Side-chain replacements in a minibinder against a Bacteroidota translation initiation factor

The target was a translation initiation factor from Bacteroidota, or possibly one domain of it, with this sequence: MKKKKRITIYTDEPEYNQENEAQDLSPAEQNLFVCLDKKNRGGKVVTLVQRFVGSDEEIESLCKSLKQFCGVGGSVKDQEIIIQGDQRDKISTFLTKKKYPHKVR

The site combined an extended stretch near the target's N-terminus with a patch formed mostly by loops. The binder, 72 residues long, started from this sequence: SKREKRIKLARKLAKEMLKAYDGGEDVEVTFVGPVSEKYARNFIRLAKGFFKRLIKRPKRKFRVFYRIIKKQ

In silico complex, binder last:
């Protein structure tokens, strides 16, 4: 049984979620990682977009835009975007155009 | 601004997550006060995102749990 570090956060903020529409990080504040993944896929390949920091709504929106731009399927899993095929070039083009700092492997 | 304060707080929590990770522990965060479930979930996710940027190569499972205790 693993020990837990217990952290308490005290807040005076109302229960209202006034800031849930605000984007936590701008595109320029991201530092994304674009890479291929072939493991356990029967010889098929996907392109991963990793290290996104933000809400579920934000990452799903980016995923939708990437799928549309690349013209292929994809999904979000474990805060990573998965795009079918080797789409590194198209993804990098899109991220550059939208001002997302990133590295491609 | 409130956004900048939220980000600073999330970065601070990420550093605490790193300390727990290095110590072989998981993390449980207790929010005390008038917070919504959506706020707490999104705050934890933000902090975990910063934590993942701090950790170069994860070598073990690491879990973050949270709960909310509202004041009367």
């Amino acid at each position: 049984m693993k020990k837990k570090k217990r952290i308490t956060i005290y807040t005076d903020e109302p229960e209202y979620n006034q800031e849930n529409e605000a984007q936590d990080l701008s595109p320029a504040e991201q530092n994304l990682f674009v890479c291929l993944d072939k493991k356990n896929r029967g010889g098929k390949v996907v392109t991963l977009v990793q290290r996104f920091v933000g809400s579920d709504e934000e990452i799903e929106s980016l995923c939708k835009s990437l799928k549309q731009f690349c013209g292929v399927g994809g999904s979000v899993k474990d805060q990573e975007i998965i795009i079918q095929g080797d789409q590194r070039d198209k993804i990098s083009t899109f991220l550059t155009k939208k001002k997302y700092p990133h590295k491609v492997r | 601004s409130k956004r900048e304060k939220r980000i600073k707080l999330a970065r601070k929590l990420a550093k605490e997550m790193l300390k727990a990770y290095d110590g072989g522990e998981d993390v449980e965060v207790t929010f005390v006060g008038p917070v919504s479930e959506k706020y707490a979930r999104n705050f934890i996710r933000l902090a975990k995102g910063f934590f993942k940027r701090l950790i170069k190569r994860p070598k073990r499972k690491f879990r973050v749990f949270y709960r909310i205790i509202k004041k009367q």

In the starting model, the binder's first strand paired backbone to backbone with the target from Lys3 to Thr11, and nonpolar binder side chains covered target Ile7 and Ile9. The binder's second helix lay against target Asp24, Leu25 and Val53, while its first helix added salt bridges and further packing. All structures and binding outcomes here were computed, not measured. In each round, a script edited the running best, and the variant took its place only if the calculation favored it.

Round 1. L18K, in the binder's first helix, was predicted to be harmless. Neither leucine nor lysine made a lasting contact with the target, which probably explained why a charge could replace a nonpolar group there. The starting design remained the running best.

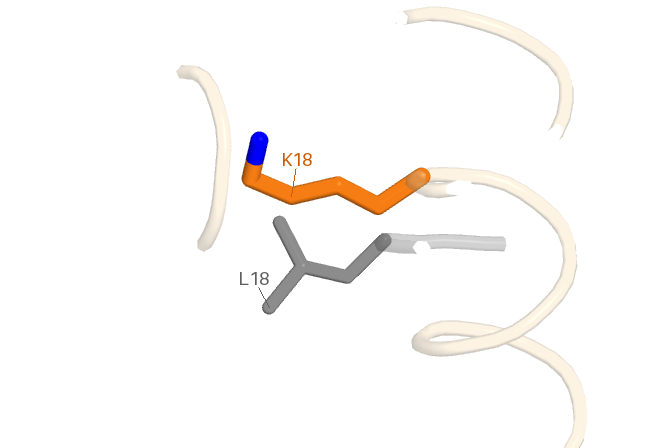
The L18K replacement, with the old side chain gray and the new one orange; target residues, blue in close-ups, were too distant to be drawn here. These views use one predicted model apiece and draw its polar contacts as dashes; the text follows the consensus of the predictions, so the two can differ.

Round 2. V29W, in the binder's first strand, was disfavored by the calculation and dropped. Valine had rested against target Ile9, whereas the tryptophan variant could not be placed reliably on the target. The indole ring may have been too bulky for the space beside the paired strands.

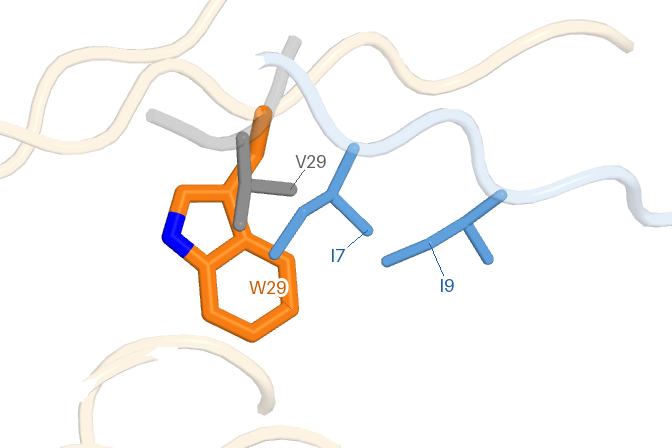
V29W in the binder, with target Ile7 and Ile9.

Round 3. V29T left predicted binding about the same. Threonine, branched like valine and close to it in size, kept the contact with target Ile9. Taken with the tryptophan result, this suggested that size mattered more here than a strictly nonpolar surface. The binder retained Val29.

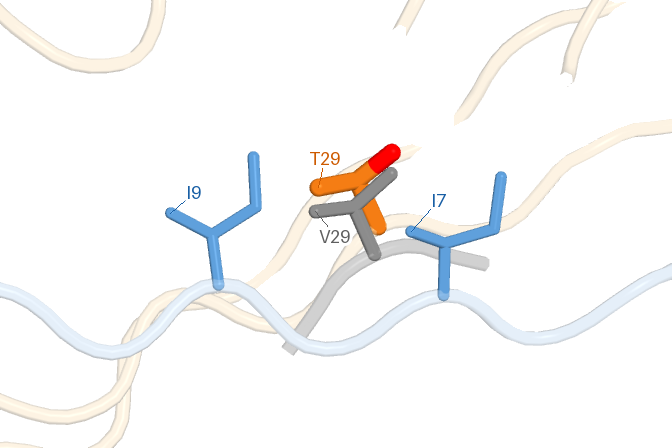
V29T beside target Ile7 and Ile9.

Round 4. K52R, in the binder's second helix, brought a predicted gain. Lysine had only grazed target Asp78, while arginine lay against target Gln79. Its longer reach and flat guanidinium group may have suited that loop better, although binder Arg6 lost its salt bridge to target Asp24. The variant became the running best.

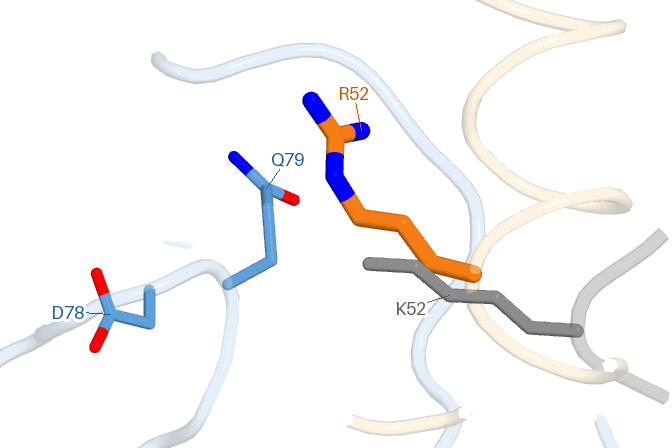
K52R with Asp78 and Gln79 of the target.

Round 5. With F50Y, also in the second helix, the binder was predicted to bind more weakly. Phenylalanine had touched both Leu25 and Val53 of the target, but tyrosine kept only Val53. The added hydroxyl probably fitted poorly against these nonpolar side chains, and the replacement was discarded.

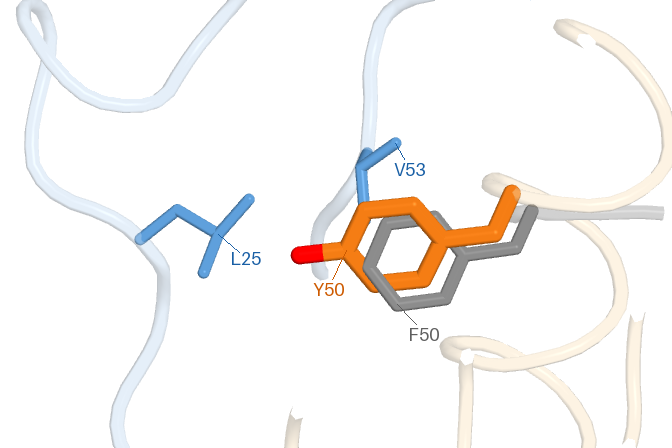
F50Y beside target Leu25 and Val53.

Round 6. F50I produced a large predicted loss and was also discarded. Where phenylalanine had spanned target Leu25 and Val53, the isoleucine variant gave no dependable arrangement of the complex. A shorter side chain that branches next to the backbone plausibly could not fill the space of the ring.

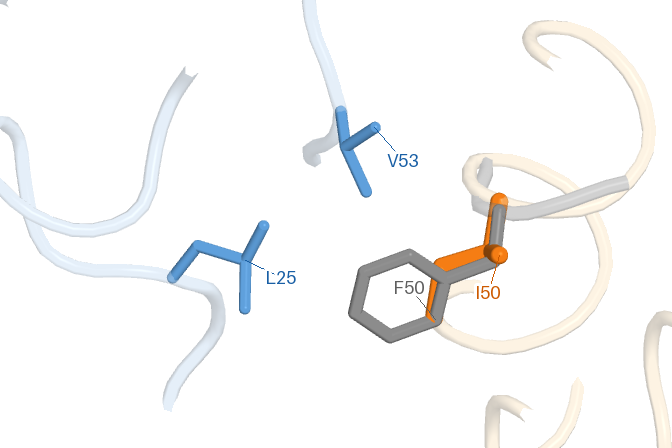
F50I, shown with target Leu25 and Val53.

Round 7. G49Q, in the binder's second helix, was favored by the calculation. Glycine had scarcely reached target Val53. Glutamine settled against target Val53 and Gln79, and hydrogen-bonded to Gln79 and the backbone of target Gly54. Binder Arg45 also gained a hydrogen bond to that backbone, and binder Arg6 recovered its salt bridge to target Asp24, though binder Arg52 left Gln79. Filling a gap with a hydrogen-bonding side chain was the likely benefit. G49Q was carried forward alongside K52R.

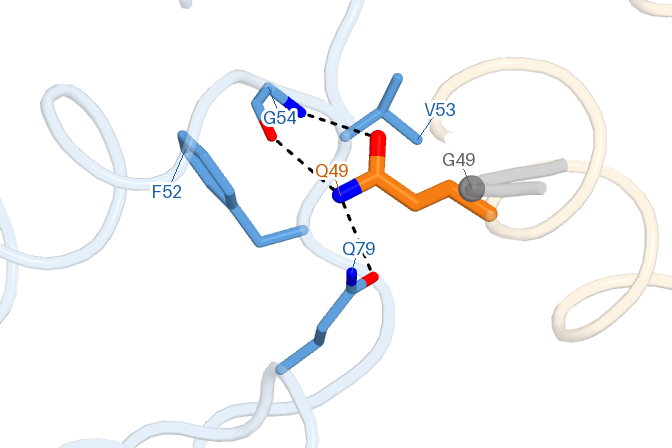
G49Q among target Phe52, Val53, Gly54 and Gln79.

Round 8. Q49M was predicted to be very harmful. The variant had no trustworthy bound position, so its contacts could not be read. Methionine is about as long as glutamine but lacks the amide that had bonded to target Gly54 and Gln79. Glycine had lacked it too and still given a defined complex, so nonpolar bulk may itself have been unwelcome at this polar edge. The binder kept Gln49.

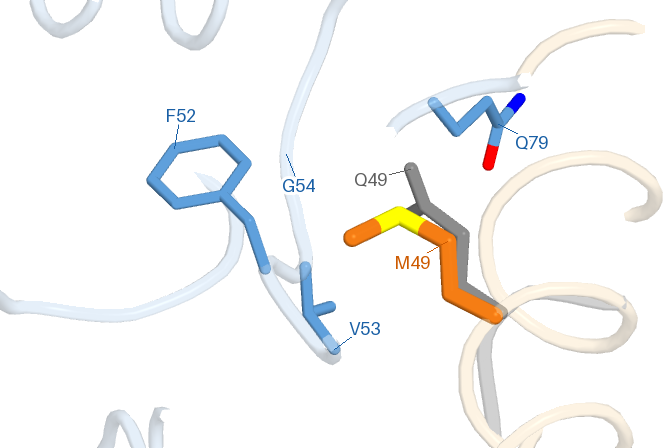
Q49M laid onto the earlier design's pose, with target Phe52, Val53, Gly54 and Gln79.

Round 9. The calculation was indifferent to F65Y, in the binder's second strand. Either ring leaned on target Lys4, and a new contact between binder Arg3 and target Glu21 brought no evident benefit. The hydroxyl was apparently easier to accommodate beside a flexible lysine than at binder position 50. The running best stayed as it was.

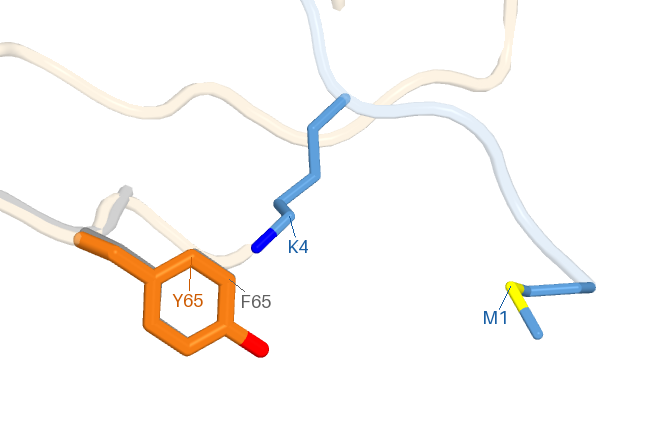
F65Y near target Met1 and Lys4.

Round 10. L46F, in the binder's second helix, was strongly disfavored by the calculation and set aside. Leucine had sat against target Asp24, while phenylalanine touched target Gln23, Leu25 and Val53 instead. Elsewhere, binder Arg6 lost its salt bridge to target Asp24, binder Pro34 left target Thr11, and binder Arg45 lost its hydrogen bond to target Gly54. The larger ring seemed to gain neighbors at the cost of the wider fit.

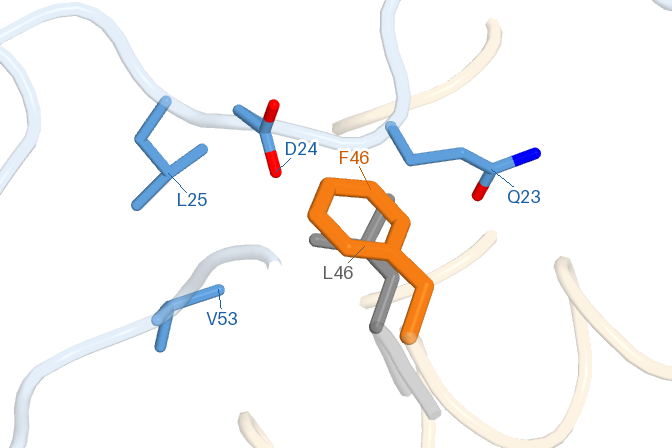
L46F with target Gln23, Asp24, Leu25 and Val53.

Round 11. P34I and R52P together gave a large predicted loss, and neither was kept. Binder Pro34, in the loop after the first strand, had touched target Thr11 and Asp12 and made a backbone hydrogen bond to target Gln18. In the running best, binder Arg52 had bonded to the backbone of target Asp78 and formed a salt bridge with target Glu80. No reliable complex emerged for the variant. Proline tends to disrupt helices, which made R52P a plausible cause, but the two effects could not be separated.

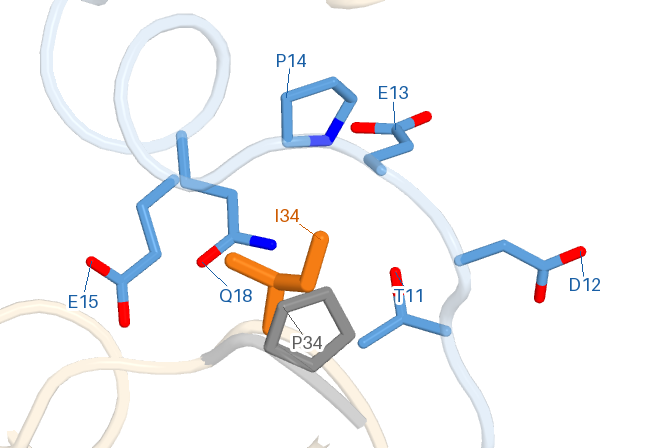
P34I laid onto the earlier design's pose, with target Thr11 through Glu15 and Gln18.

Round 12. A variant pairing K2R, in the first helix, with Q49G was predicted to bind more weakly. Binder Lys2 had only brushed target Asn17 and Glu21, whereas arginine contacted Asn17 and formed a salt bridge with target Glu13. Glycine, however, gave up glutamine's hydrogen bonds and most of its packing. Binder Arg45 traded its bonds to target Asp24 and Gly54 for a salt bridge with target Asp56. Given round 7, the return to glycine was the likelier cause. Both replacements were dropped.

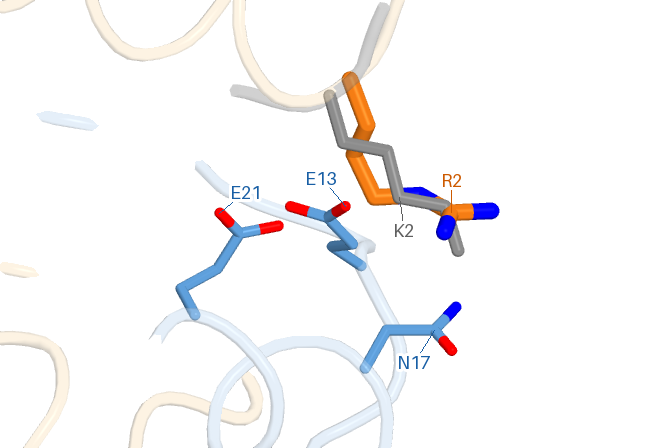
K2R with target Glu13, Asn17 and Glu21.

Round 13. V32N, in the binder's first strand, was predicted to be harmless but was not adopted. Like valine, asparagine lay against target Tyr10 and kept the backbone hydrogen bonds to target Ile9 and Thr11. Reliance on the main chain probably made this position tolerant. Contacts from binder Ile7 to target Leu25 and from binder Lys70 to target Glu15 disappeared without apparent cost.

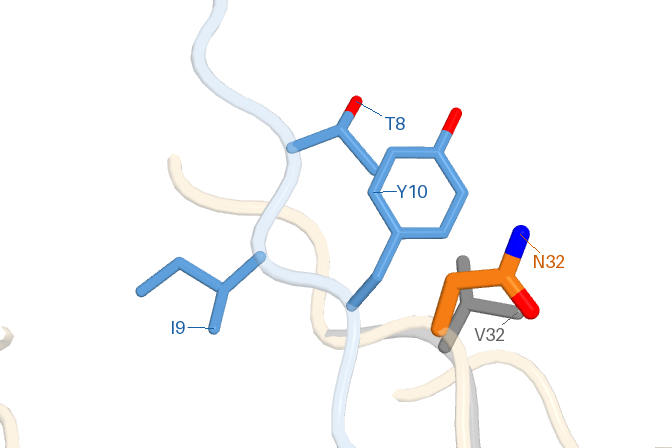
V32N alongside target Thr8, Ile9 and Tyr10.

Round 14. R53Q, in the binder's second helix, was predicted to be helpful and joined the running best. Arginine had hydrogen-bonded to target Gln30 and the backbone of target Arg51, while resting on target Arg51 and Val53. Glutamine kept only the bond to the Arg51 backbone. The contacts did not explain the gain.

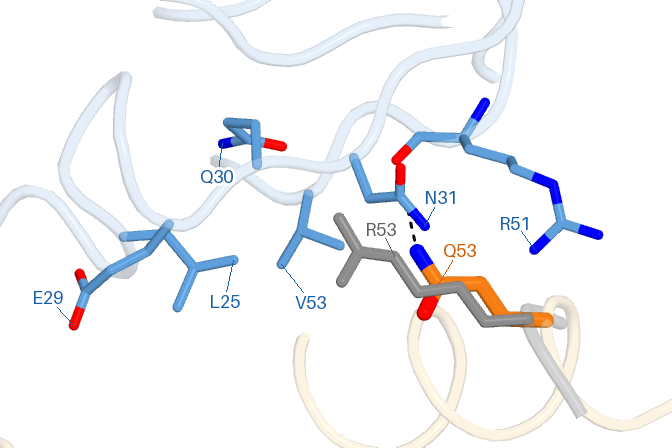
R53Q with nearby target residues, including Gln30, Arg51 and Val53.

Round 15. The calculation disfavored F50L. Leucine held on to target Val53 but lost target Leu25, as tyrosine had, and a new contact between binder Tyr39 and target Gln18 did not make up the difference. Nonpolar character alone seemed insufficient without phenylalanine's shape and reach. The binder kept Phe50.

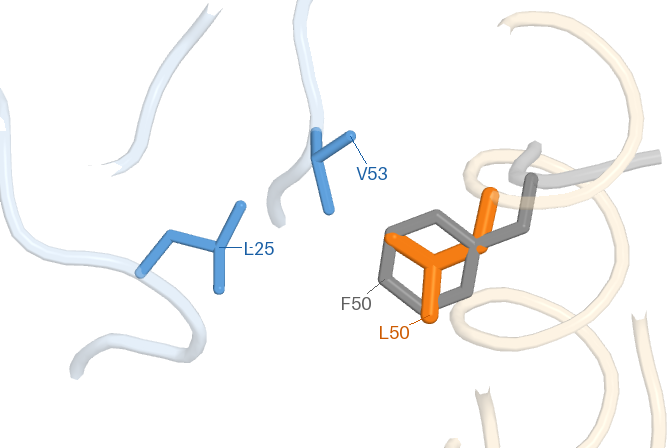
F50L next to target Leu25 and Val53.

Round 16. E28A, in the binder's first strand, brought neither a predicted gain nor a loss. Glutamate's salt bridges to target Lys4 and Arg6 vanished, but alanine touched Lys4 and preserved the backbone pairing with target Lys5 and Ile7. The bridges may have contributed little, as is common when water competes for charged groups. The running best was unchanged.

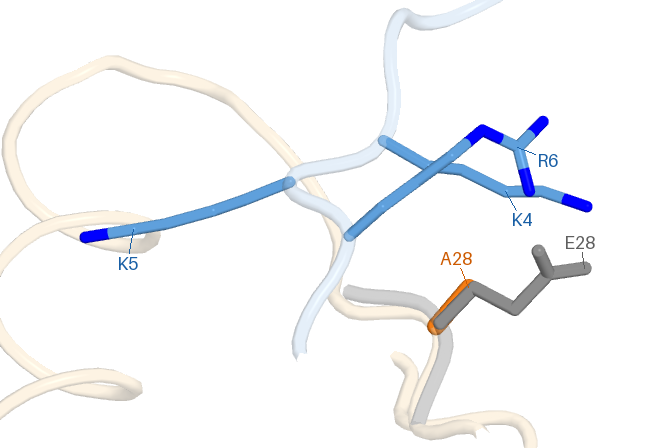
E28A beside target Lys4, Lys5 and Arg6.

Round 17. With P34T and R45L combined, the binder was predicted to bind far more weakly. Its loop residue Pro34 had contacted target Asp12 and Pro14. Its second-helix residue Arg45 had formed a salt bridge with target Asp24, bonded to the backbone of target Gly54 and lain along target Gly54 and Ser55. The variant's placement was uncertain. Losing the loop's rigidity, the arginine's polar contacts or both could have been responsible, and neither replacement was kept.

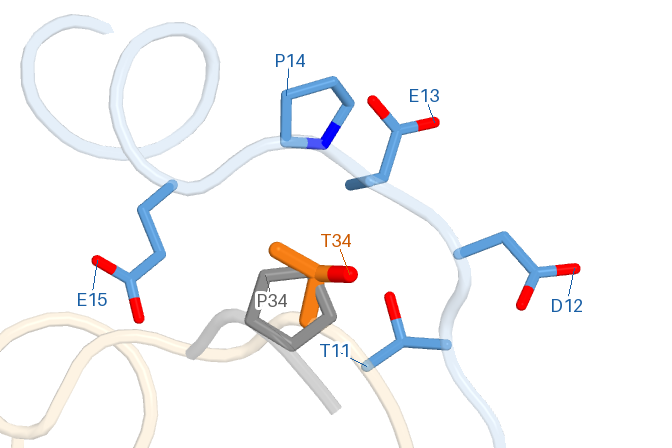
P34T with target Thr11 through Glu15.

Round 18. F31I, in the binder's first strand, and F43V, in its second helix, were jointly favored by the calculation. Both phenylalanines had touched target Ile9. Isoleucine kept that contact, while valine had no persistent target partner. Binder Lys2 and Arg6 came to lie against target Glu13, and that arginine moved its salt bridge there from target Asp24. Smaller side chains may have let the binder settle differently, but neither replacement could be credited alone. Both were carried forward.

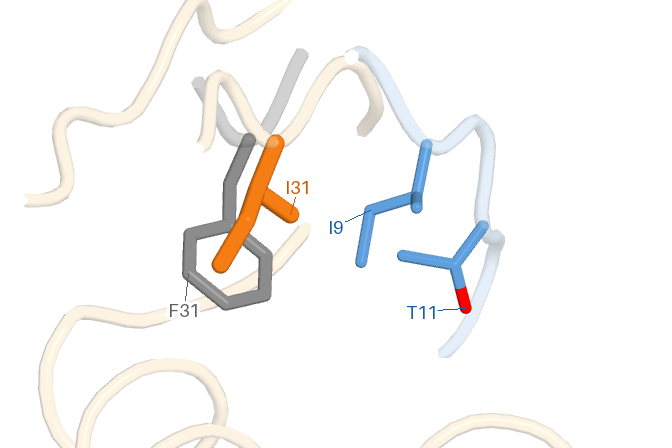
F31I near target Ile9 and Thr11.

The overall best design carried F31I, F43V, G49Q, K52R and R53Q. It was predicted to bind far more tightly than the starting design, and its interface was modelled with confidence. Its sequence was: SKREKRIKLARKLAKEMLKAYDGGEDVEVTIVGPVSEKYARNVIRLAKQFFRQLIKRPKRKFRVFYRIIKKQ

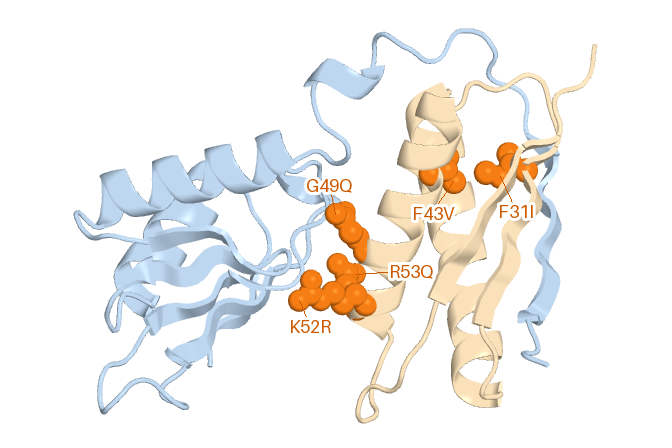
The whole final complex, with the target pale blue, the binder pale orange and the side chains that differed from the start as orange spheres.

For this target, the predictions favored a binder that paired a strand with the N-terminal stretch and laid a helix across the loop patch. Binder positions 26, 28, 30 and 32 supplied the backbone hydrogen bonds, and the side-chain changes tried at 28 and 32 were tolerated. Binder Leu9, Leu13, Val27, Val29 and Ile31 covered target Ile7 and Ile9. Modest size appeared to suit this region: valine or threonine was preferred to tryptophan at binder position 29, and isoleucine at 31 together with valine at 43 was preferred to a pair of phenylalanines.

Along the binder's second helix, the predictions were more selective. They favored phenylalanine at 50 to span target Leu25 and Val53, leucine at 46 against target Asp24, and glutamine at 49 to reach the backbone of target Gly54. They also preferred arginine at binder position 52, near target Asp78 and Glu80, and glutamine at 53, beside target Arg51. Binder Pro34 and Arg45 looked worth keeping, although each was changed only as part of a pair, and the same uncertainty applied to avoiding proline at 52. The binder choices most clearly disfavored on this helix were phenylalanine at 46, glycine or methionine at 49, and tyrosine, leucine or especially isoleucine at 50.